Interface replacements in an antibody Fv designed against Entelegynae Dscam2

Target, Down syndrome cell adhesion molecule-like protein Dscam2: MLLRGPKFTLEPPPKVQFSNSSGTAIPCAADGRPTPVITWMKNEGQVIQDILGLRHVRHDGSLVFSPFSPDEYRADIHAATYRCIATNSVGAIASRDINVRASK

Starting Fv: VH: QITLKESGPTLVKPTQTLTLTCTVSGFSLSKPAVNWIRQPPGKALEWLGVIWFDDYTYYNAAFMSRLTITKDNSKNQVVLTMNNMDPVDTATYYCARFKILGDSPAADYWGQGTLVTVSS VL: DIQMTQSPSSLSASVGDRVTITCKASQDIYSKLAWYQQKPGKAPKLLIYDAKKLHTGVPDRFSGSGYGTDFTFTISSLQPEDIATYFCQQNLSLPLTFGQGTKLEIK

This is the structural model for those sequences.
């Protein structure tokens, strides 16, 4: 049984824009042996956590931004740079920087 | 105006399945997450779980084997299903809307709650 | 899970008294704390969010302070309508967790 480090099969684009009324989902997927786990990082390399009502990571690895009211806009979430990280027992790889911008 | 209202049976026998419906008004379920919370008589509030706009759910691990939350946006309803009820599950059940206030979510609107008694 | 420990569990005070309730988190939650009021037979009502910010329509006799693990809720001058149980809640991470509550009575 040969182990294989992660390789992106779906790497996110470098820019993502979305409206507060629609939200968006940013897919990220990788192949490897064992199957890689997808996590997301923000700006300073902090692994992000789900924010109730604003942002979550699906089981399939997609980063999801919820639709939101203009008064719920947060620049540190809705105008920030993200990276997708794929990790297995062999190693880890990071996507390109993804500049996320939501309209408020 | 924003309202939430819990409805369903008030008496359930042990081992039966509880189904409660939260009907919302004044906001869209295509937006913020609705949470279910319960309060046993005289005890602390217990958070049960949440459903996001895209039907993603997160359940409290203590209940996740018996708990399902679903929603129907066209009916403005969020449904809680809890299997294998036991007398210790006797509680007032609330649904609540969480909204980002400042830097964190808080429950700015709650339903009135419904007391569910589990006994033979 | 983040545990929230409230003290005291009950409290009696006179109208006009300054009332203080504390809440301690089992780990750093920064300012991610809310305070709720629950009158008998009613649903909780949000009073304070982000540890110290008053929710709309809440009288200014209510206040909150703290950061990290130790938080304080204060009623500067107790009124008769303040008879209730008060709860803190951390909202940093799921599952959301509540303090056990403080029952406030007028003596």
């Amino acid at each position: 049984m040969l182990l294989r480090g992660p390789k992106f099969t779906l790497e996110p684009p470098p820019k993502v824009q979305f409206s507060n009324s629609s939200g968006t989902a940013i897919p990220c997927a990788a192949d490897g042996r064992p199957t890689p786990v997808i996590t997301w990082m923000k700006n300073e390399g902090q692994v992000i956590q789900d924010i109730l009502g604003l942002r979550h990571v699906r089981h399939d690895g997609s980063l999801v931004f919820s639709p939101f009211s203009p008064d719920e806009y947060r620049a540190d979430i809705h105008a920030a740079t993200y990276r997708c990280i794929a990790t297995n027992s062999v190693g880890a790889i990071a996507s390109r920087d993804i500049n996320v911008r939501a309209s408020k | 105006q924003i309202t939430l209202k819990e409805s369903g049976p008030t008496l359930v026998k042990p081992t039966q399945t509880l189904t409660l419906t939260c009907t919302v008004s004044g906001f869209s379920l295509s937006k913020p997450a609705v949470n279910w919370i319960r309060q046993p008589p005289g005890k602390a509030l217990e958070w049960l779980g949440v459903i996001w706009f895209d039907d993603y759910t997160y359940y409290n691990a203590a209940f996740m084997s018996r708990l399902t939350i679903t929603k129907d946006n066209s009916k403005n309803q969020v449904v809680l299903t809890m299997n294998n009820m036991d007398p210790v599950d006797t509680a007032t059940y609330y649904c609540a809307r969480f909204k980002i206030l400042g830097d964190s979510p808080a429950a700015d609107y709650w339903g009135q709650g419904t007391l569910v008694t589990v006994s033979s | 899970d983040i545990q929230m420990t409230q003290s005291p569990s009950s409290l009696s005070a006179s109208v006009g008294d300054r009332v203080t309730i504390t809440c301690k988190a089992s780990q750093d939650i920064y300012s991610k704390l809310a305070w709720y009021q629950q009158k008998p037979g009613k649903a909780p009502k949000l009073l304070i969010y982000d540890a110290k910010k008053l929710h709309t329509g809440v009288p200014d006799r209510f206040s909150g302070s703290g950061y990290g693990t130790d938080f304080t809720f204060t009623i500067s001058s107790l009124q008769p309508e303040d008879i209730a149980t008060y709860f803190c809640q951390q909202n940093l991470s799921l599952p959301l967790t509540f303090g056990q509550g403080t029952k406030l009575e007028i003596k």

All structures and binding changes came from a computational model assessing predicted interfaces, not from measurement. The prefixes H: and L: mark the binder's heavy and light chains, and unprefixed residues belong to the target. Numbering is sequential along each chain and follows no antibody scheme.

The starting site combined hydrophobic patches with charged neighbours. Target L52 lay against H:A33, H:V50, H:W52, H:F98 and H:P105. CDR-H2 also met the strand residues H56, R58 and V64, CDR-H1 reached P67 and F68, and CDR-H3 engaged L54, D71, E72 and R74. Each variant was made from and compared with the working design, initially the starting Fv, which changed only where stated.

(1) H:W52Y replaced a CDR-H2 tryptophan that lay against D50, L52 and H56 and hydrogen-bonded to H56. The predicted effect on affinity was detrimental. The variant could not be placed reliably on the target. Tyrosine's smaller ring probably covered this surface less well than the indole.

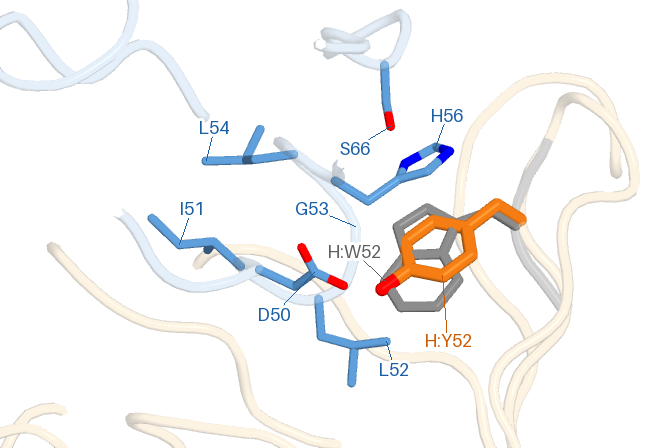
H:W52Y near target D50, L52 and H56, with the old side chain gray, the new one orange and target residues blue. Throughout, dashed lines are the polar contacts of just the one model drawn; some don't hold up in repeat predictions, and the text doesn't count them.

(2) H:K31I, at a CDR-H1 lysine resting on P67 and F68, was combined with H:W52Y. Set against the working design, this variant was predicted to bind more weakly. Its pose was uncertain. Losing the tryptophan may have sufficed, and the isoleucine offered no evident rescue.

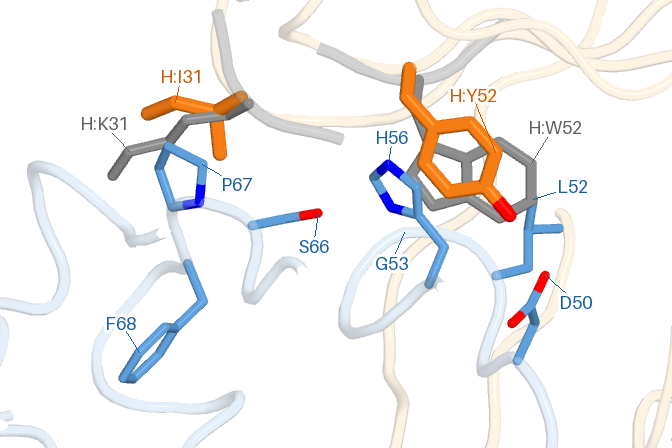
H:W52Y and H:K31I near target L52, H56, P67 and F68.

(3) H:K31I was next paired with H:F53Y, at a CDR-H2 phenylalanine covering V64, S66 and P67. This variant was expected to bind the target far less tightly than the working design. No dependable pose emerged. Burying a hydroxyl on a largely nonpolar patch may have been costly, although neither replacement was isolated.

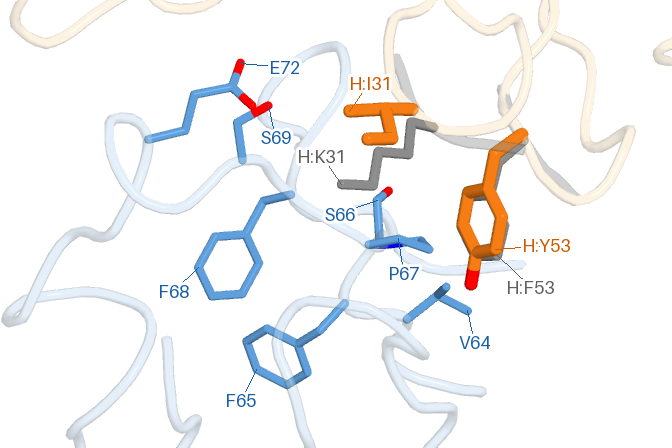
H:F53Y and H:K31I near target V64, S66, P67 and F68.

(4) H:A33Q and H:V50K replaced small nonpolar residues in CDR-H1 and CDR-H2, both touching L52. The modelled effect on affinity was strongly detrimental. The new contacts could not be established, but longer polar or charged side chains plausibly crowded the target leucine and were costly to strip of water.

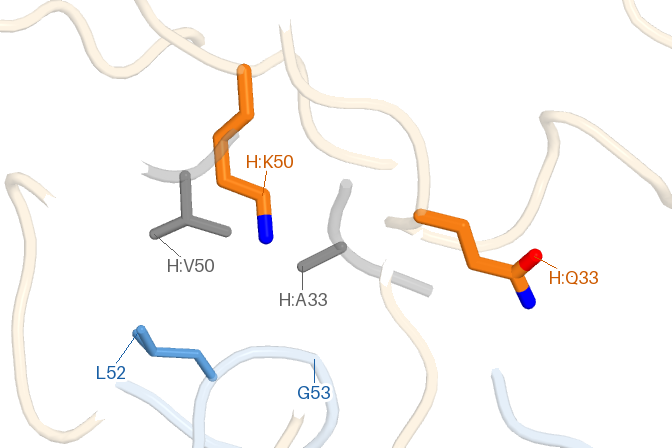
H:A33Q and H:V50K near target L52 and G53.

(5) H:K31Q altered the lysine beside P67, while H:D54Y replaced a CDR-H2 aspartate that hydrogen-bonded to H56 and formed a salt bridge with R58. Versus the working design, computed binding was weaker. The binding geometry was unresolved. Losing the charge opposite R58 was a likely contributor, with the glutamine's share unknown.

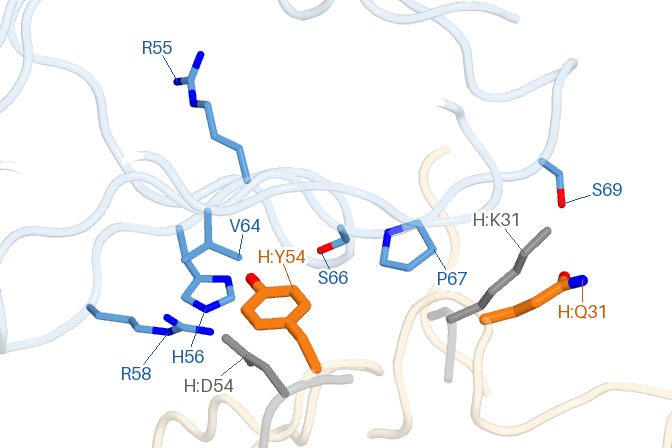
H:K31Q and H:D54Y, laid onto the earlier design's pose, near target H56, R58 and P67.

(6) H:F53V removed the ring over V64, S66 and P67, and H:I100N replaced a CDR-H3 isoleucine that touched L54 and E72, its backbone hydrogen-bonding to the latter. The variant was predicted to bind much less tightly than the working design. It had no well-defined pose. Both replacements reduced hydrophobic surface, so either could have been responsible.

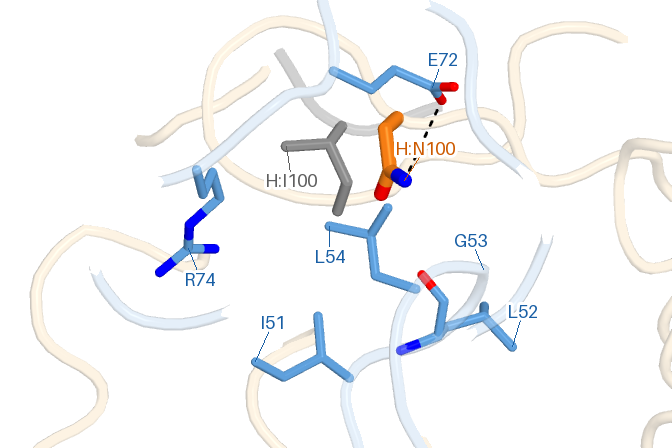
H:I100N near target L54, E72 and R74.

(7) H:K31F changed the lysine on P67 and F68, and H:P105I changed a CDR-H3 proline on L52. The expected effect on affinity was detrimental. Without a trustworthy pose the cause remained open, but added hydrophobic bulk at both positions apparently did not improve the fit.

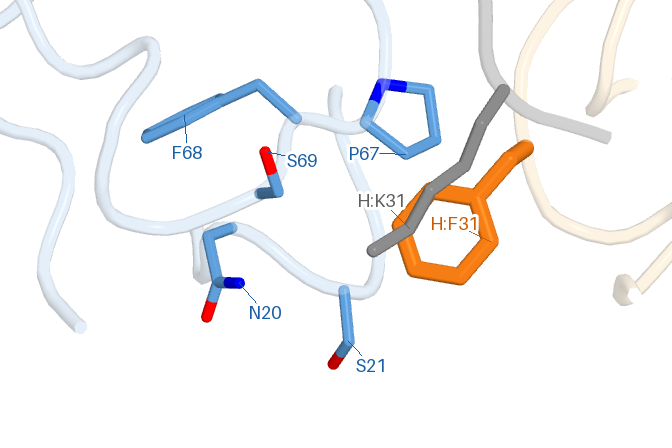
H:K31F near target S21, P67 and F68.

(8) H:F53Y returned alongside H:Y56S, which shortened a CDR-H2 tyrosine lying against target H56. Relative to the working design, the variant was modelled as a weaker binder. Its placement was unreliable. The added hydroxyl, the lost aromatic contact or both may have mattered.

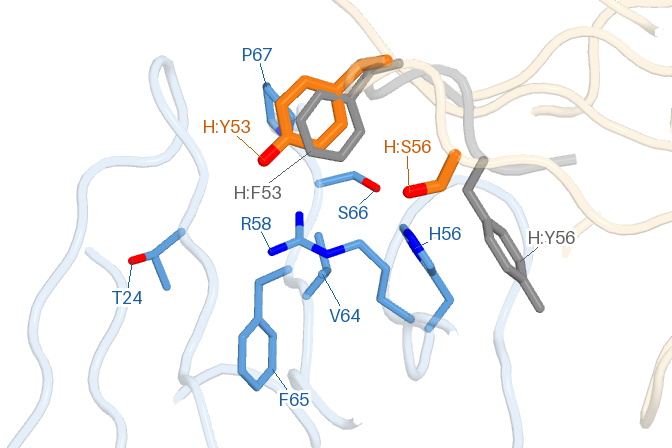
H:F53Y and H:Y56S near target H56, R58, V64 and P67.

(9) H:Y56H altered the same tyrosine, and H:K99N replaced a CDR-H3 lysine that formed a salt bridge with D71 and touched E72. This variant was computed to bind far less tightly than the working design. No contacts could be assigned with confidence. Removing a positive charge beside acidic residues was a plausible cost, inseparable here from the ring change.

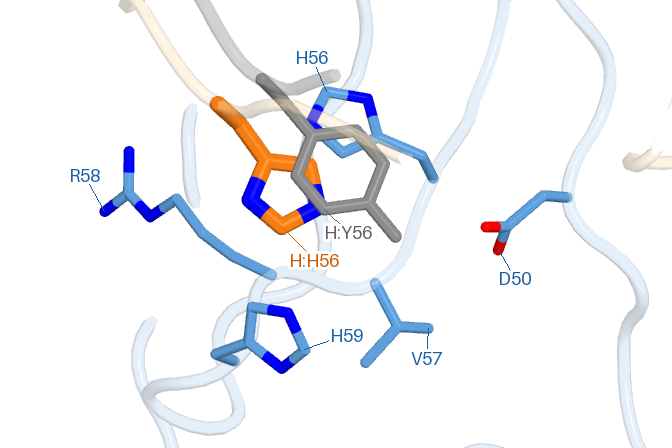
H:Y56H near target H56, R58 and H59.

(10) H:A33T and H:D54T put threonines in place of the alanine on L52 and the aspartate engaging H56 and R58. The predicted effect on affinity was strongly detrimental. The pose was again uncertain. A branched side chain may have crowded L52, and neutral threonine could not supply the salt bridge.

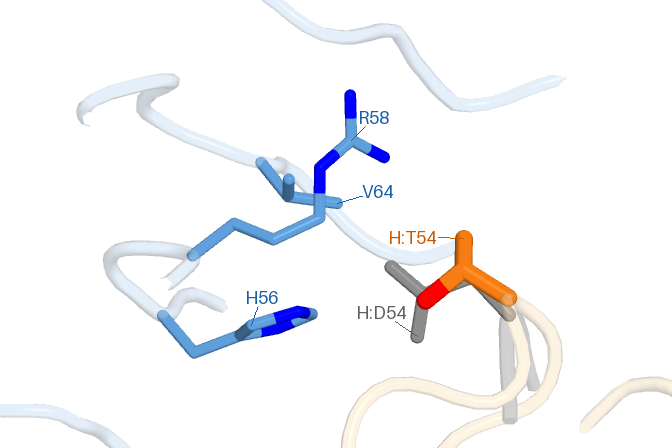
H:D54T near target H56, R58 and V64.

(11) H:F53V was tested alone, at the contact with V64, S66 and P67. Compared with the working design, predicted binding was far weaker. No reliable pose was found. This replacement alone sufficed for a large loss, probably because valine was too short to span the patch.

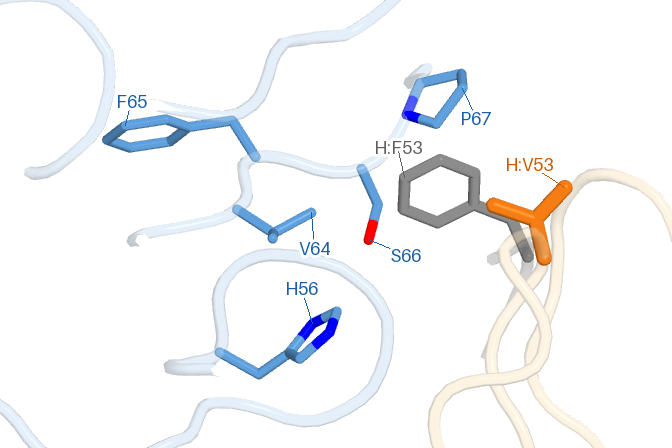
H:F53V near target V64, S66 and P67.

(12) H:D54W replaced only the aspartate paired with H56 and R58. The variant was expected to bind much less tightly than the working design. Its contacts were undetermined. Like tyrosine and threonine, tryptophan removed the negative charge, suggesting that the salt bridge mattered, although its bulk may also have interfered.

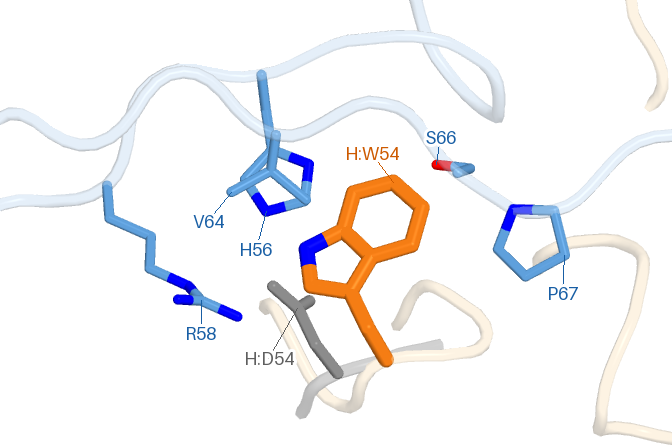
H:D54W, laid onto the earlier design's pose, near target H56, R58 and V64.

(13) H:P32R in CDR-H1 and H:Y58E in CDR-H2 replaced residues with no consistent target contact. The predicted effect on affinity was strongly beneficial, and the variant became the working design. H:R32 formed a salt bridge with E72, whereas H:E58 only grazed H56. The pose shifted, bringing H:K31 against S21 and H:W52 against G53, and letting H:Y56 hydrogen-bond to H59. H:V50 left L52, and both H:W52 and H:D54 lost their hydrogen bonds to H56. The new charge pair offered a plausible explanation, but its contribution could not be separated from those of H:Y58E and the shift.

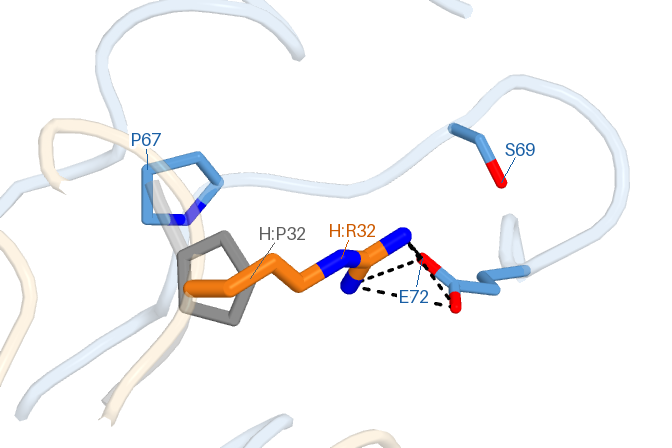
H:P32R, with the old binder laid onto the new pose, near target P67, S69 and E72.

(14) H:W52Y and H:F53W changed adjacent aromatics, the first now touching L52, G53 and H56, the second V64, S66 and P67. Against the new working design, modelled binding was far weaker. The variant could not be positioned with confidence. Together with earlier replacements, this suggested that ring size and shape mattered beyond aromatic character.

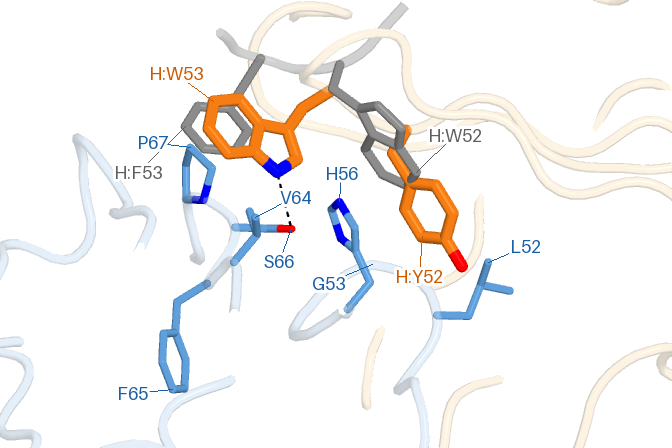
H:F53W and H:W52Y near target L52, H56, V64 and P67.

(15) H:P105S replaced the proline resting on L52. This variant was predicted to bind more tightly than the working design and was carried forward. Serine kept the contact and added a hydrogen bond to the L52 backbone, while H:W52 lost G53 and H:Y56 lost its packing and hydrogen bond with H59. A small hydroxyl-bearing side chain probably suited the exposed backbone, offering a bond that neither proline nor the earlier isoleucine side chain could make.

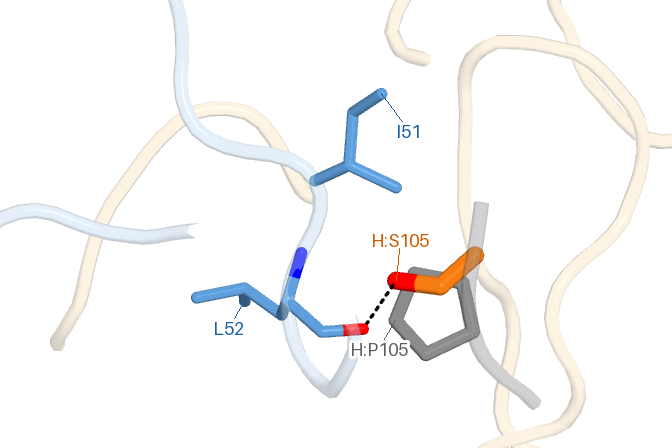
H:P105S near target I51 and L52.

(16) H:Y56Q replaced the tyrosine, by now against R58, and H:G102W replaced a CDR-H3 glycine whose backbone hydrogen-bonded to R74. The computed effect on affinity was strongly detrimental. Glutamine still touched R58, and tryptophan lay against R74 without the hydrogen bond. The loop may have needed glycine's conformational freedom, or R58 an aromatic partner.

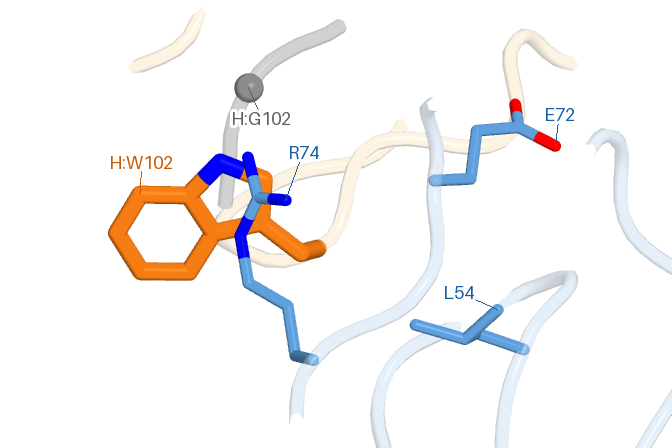
H:G102W, with the old binder laid onto the new pose, near target L54, E72 and R74.

(17) H:S30G replaced a CDR-H1 serine that only brushed P67, and H:A107L a CDR-H3 alanine lacking any persistent target contact. Versus the working design, the variant was predicted to bind more tightly, and both replacements were kept. Glycine still only brushed P67, and leucine gained no lasting contact, so the contacts did not explain the improvement.

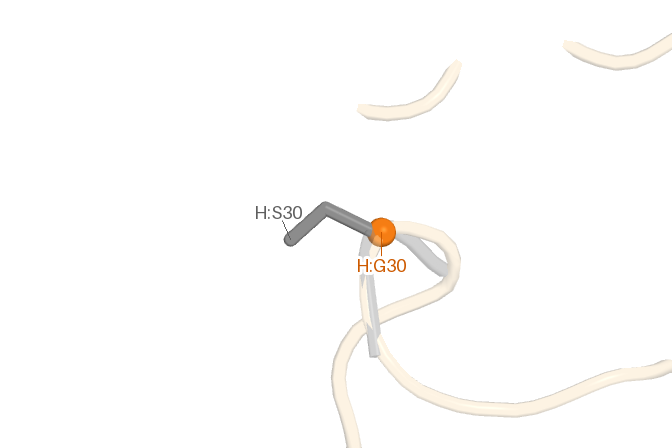
H:S30G, with no target residue close enough to be drawn.

The best design overall was variant 17, carrying H:S30G, H:P32R, H:Y58E, H:P105S and H:A107L. It had a confidently modelled interface and was predicted to bind far more tightly than the starting Fv.

Final Fv: VH: QITLKESGPTLVKPTQTLTLTCTVSGFSLGKRAVNWIRQPPGKALEWLGVIWFDDYTEYNAAFMSRLTITKDNSKNQVVLTMNNMDPVDTATYYCARFKILGDSSALDYWGQGTLVTVSS VL: DIQMTQSPSSLSASVGDRVTITCKASQDIYSKLAWYQQKPGKAPKLLIYDAKKLHTGVPDRFSGSGYGTDFTFTISSLQPEDIATYFCQQNLSLPLTFGQGTKLEIK

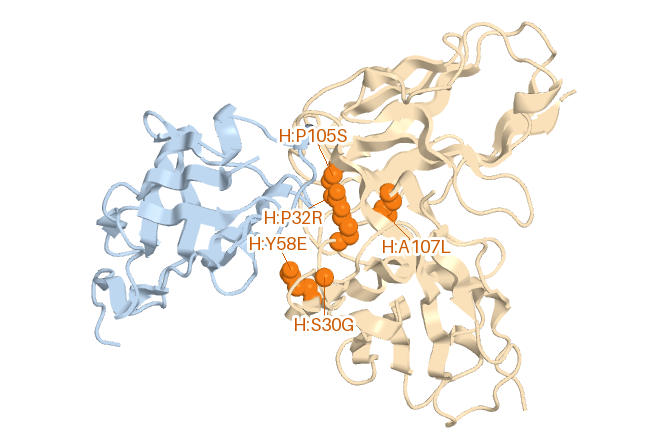
The whole final complex, with the target pale blue, the binder pale orange and side chains differing from the start as orange spheres.

Overall, the predictions favored a hydrophobic centre flanked by complementary charges. Target L52 was surrounded by H:W52, H:F98 and L:L94, with the small polar H:S105 bonding to its backbone. Tryptophan was preferred at H:52, and phenylalanine at H:53 over V64, S66 and P67. The favored design placed acidic H:D54 opposite R58 and basic H:R32 opposite E72, while H:D103 and the H:G102 backbone engaged R74. Further packing came from H:I100 on G53, L54 and E72, H:Y56 on R58, H:K31 on S21 and P67, and L:Y30 on Q49. Single replacements supported the preferences at H:52, H:53, H:54 and H:105, whereas the others rested on paired replacements or modelled contacts alone.

The predictions disfavored reshaping the rings at H:52 and H:53 or removing the charge at H:54. Less certainly, they argued against longer polar residues at H:33 and H:50, smaller residues at H:56, asparagine at H:99 or H:100, and bulk at H:102 or H:105.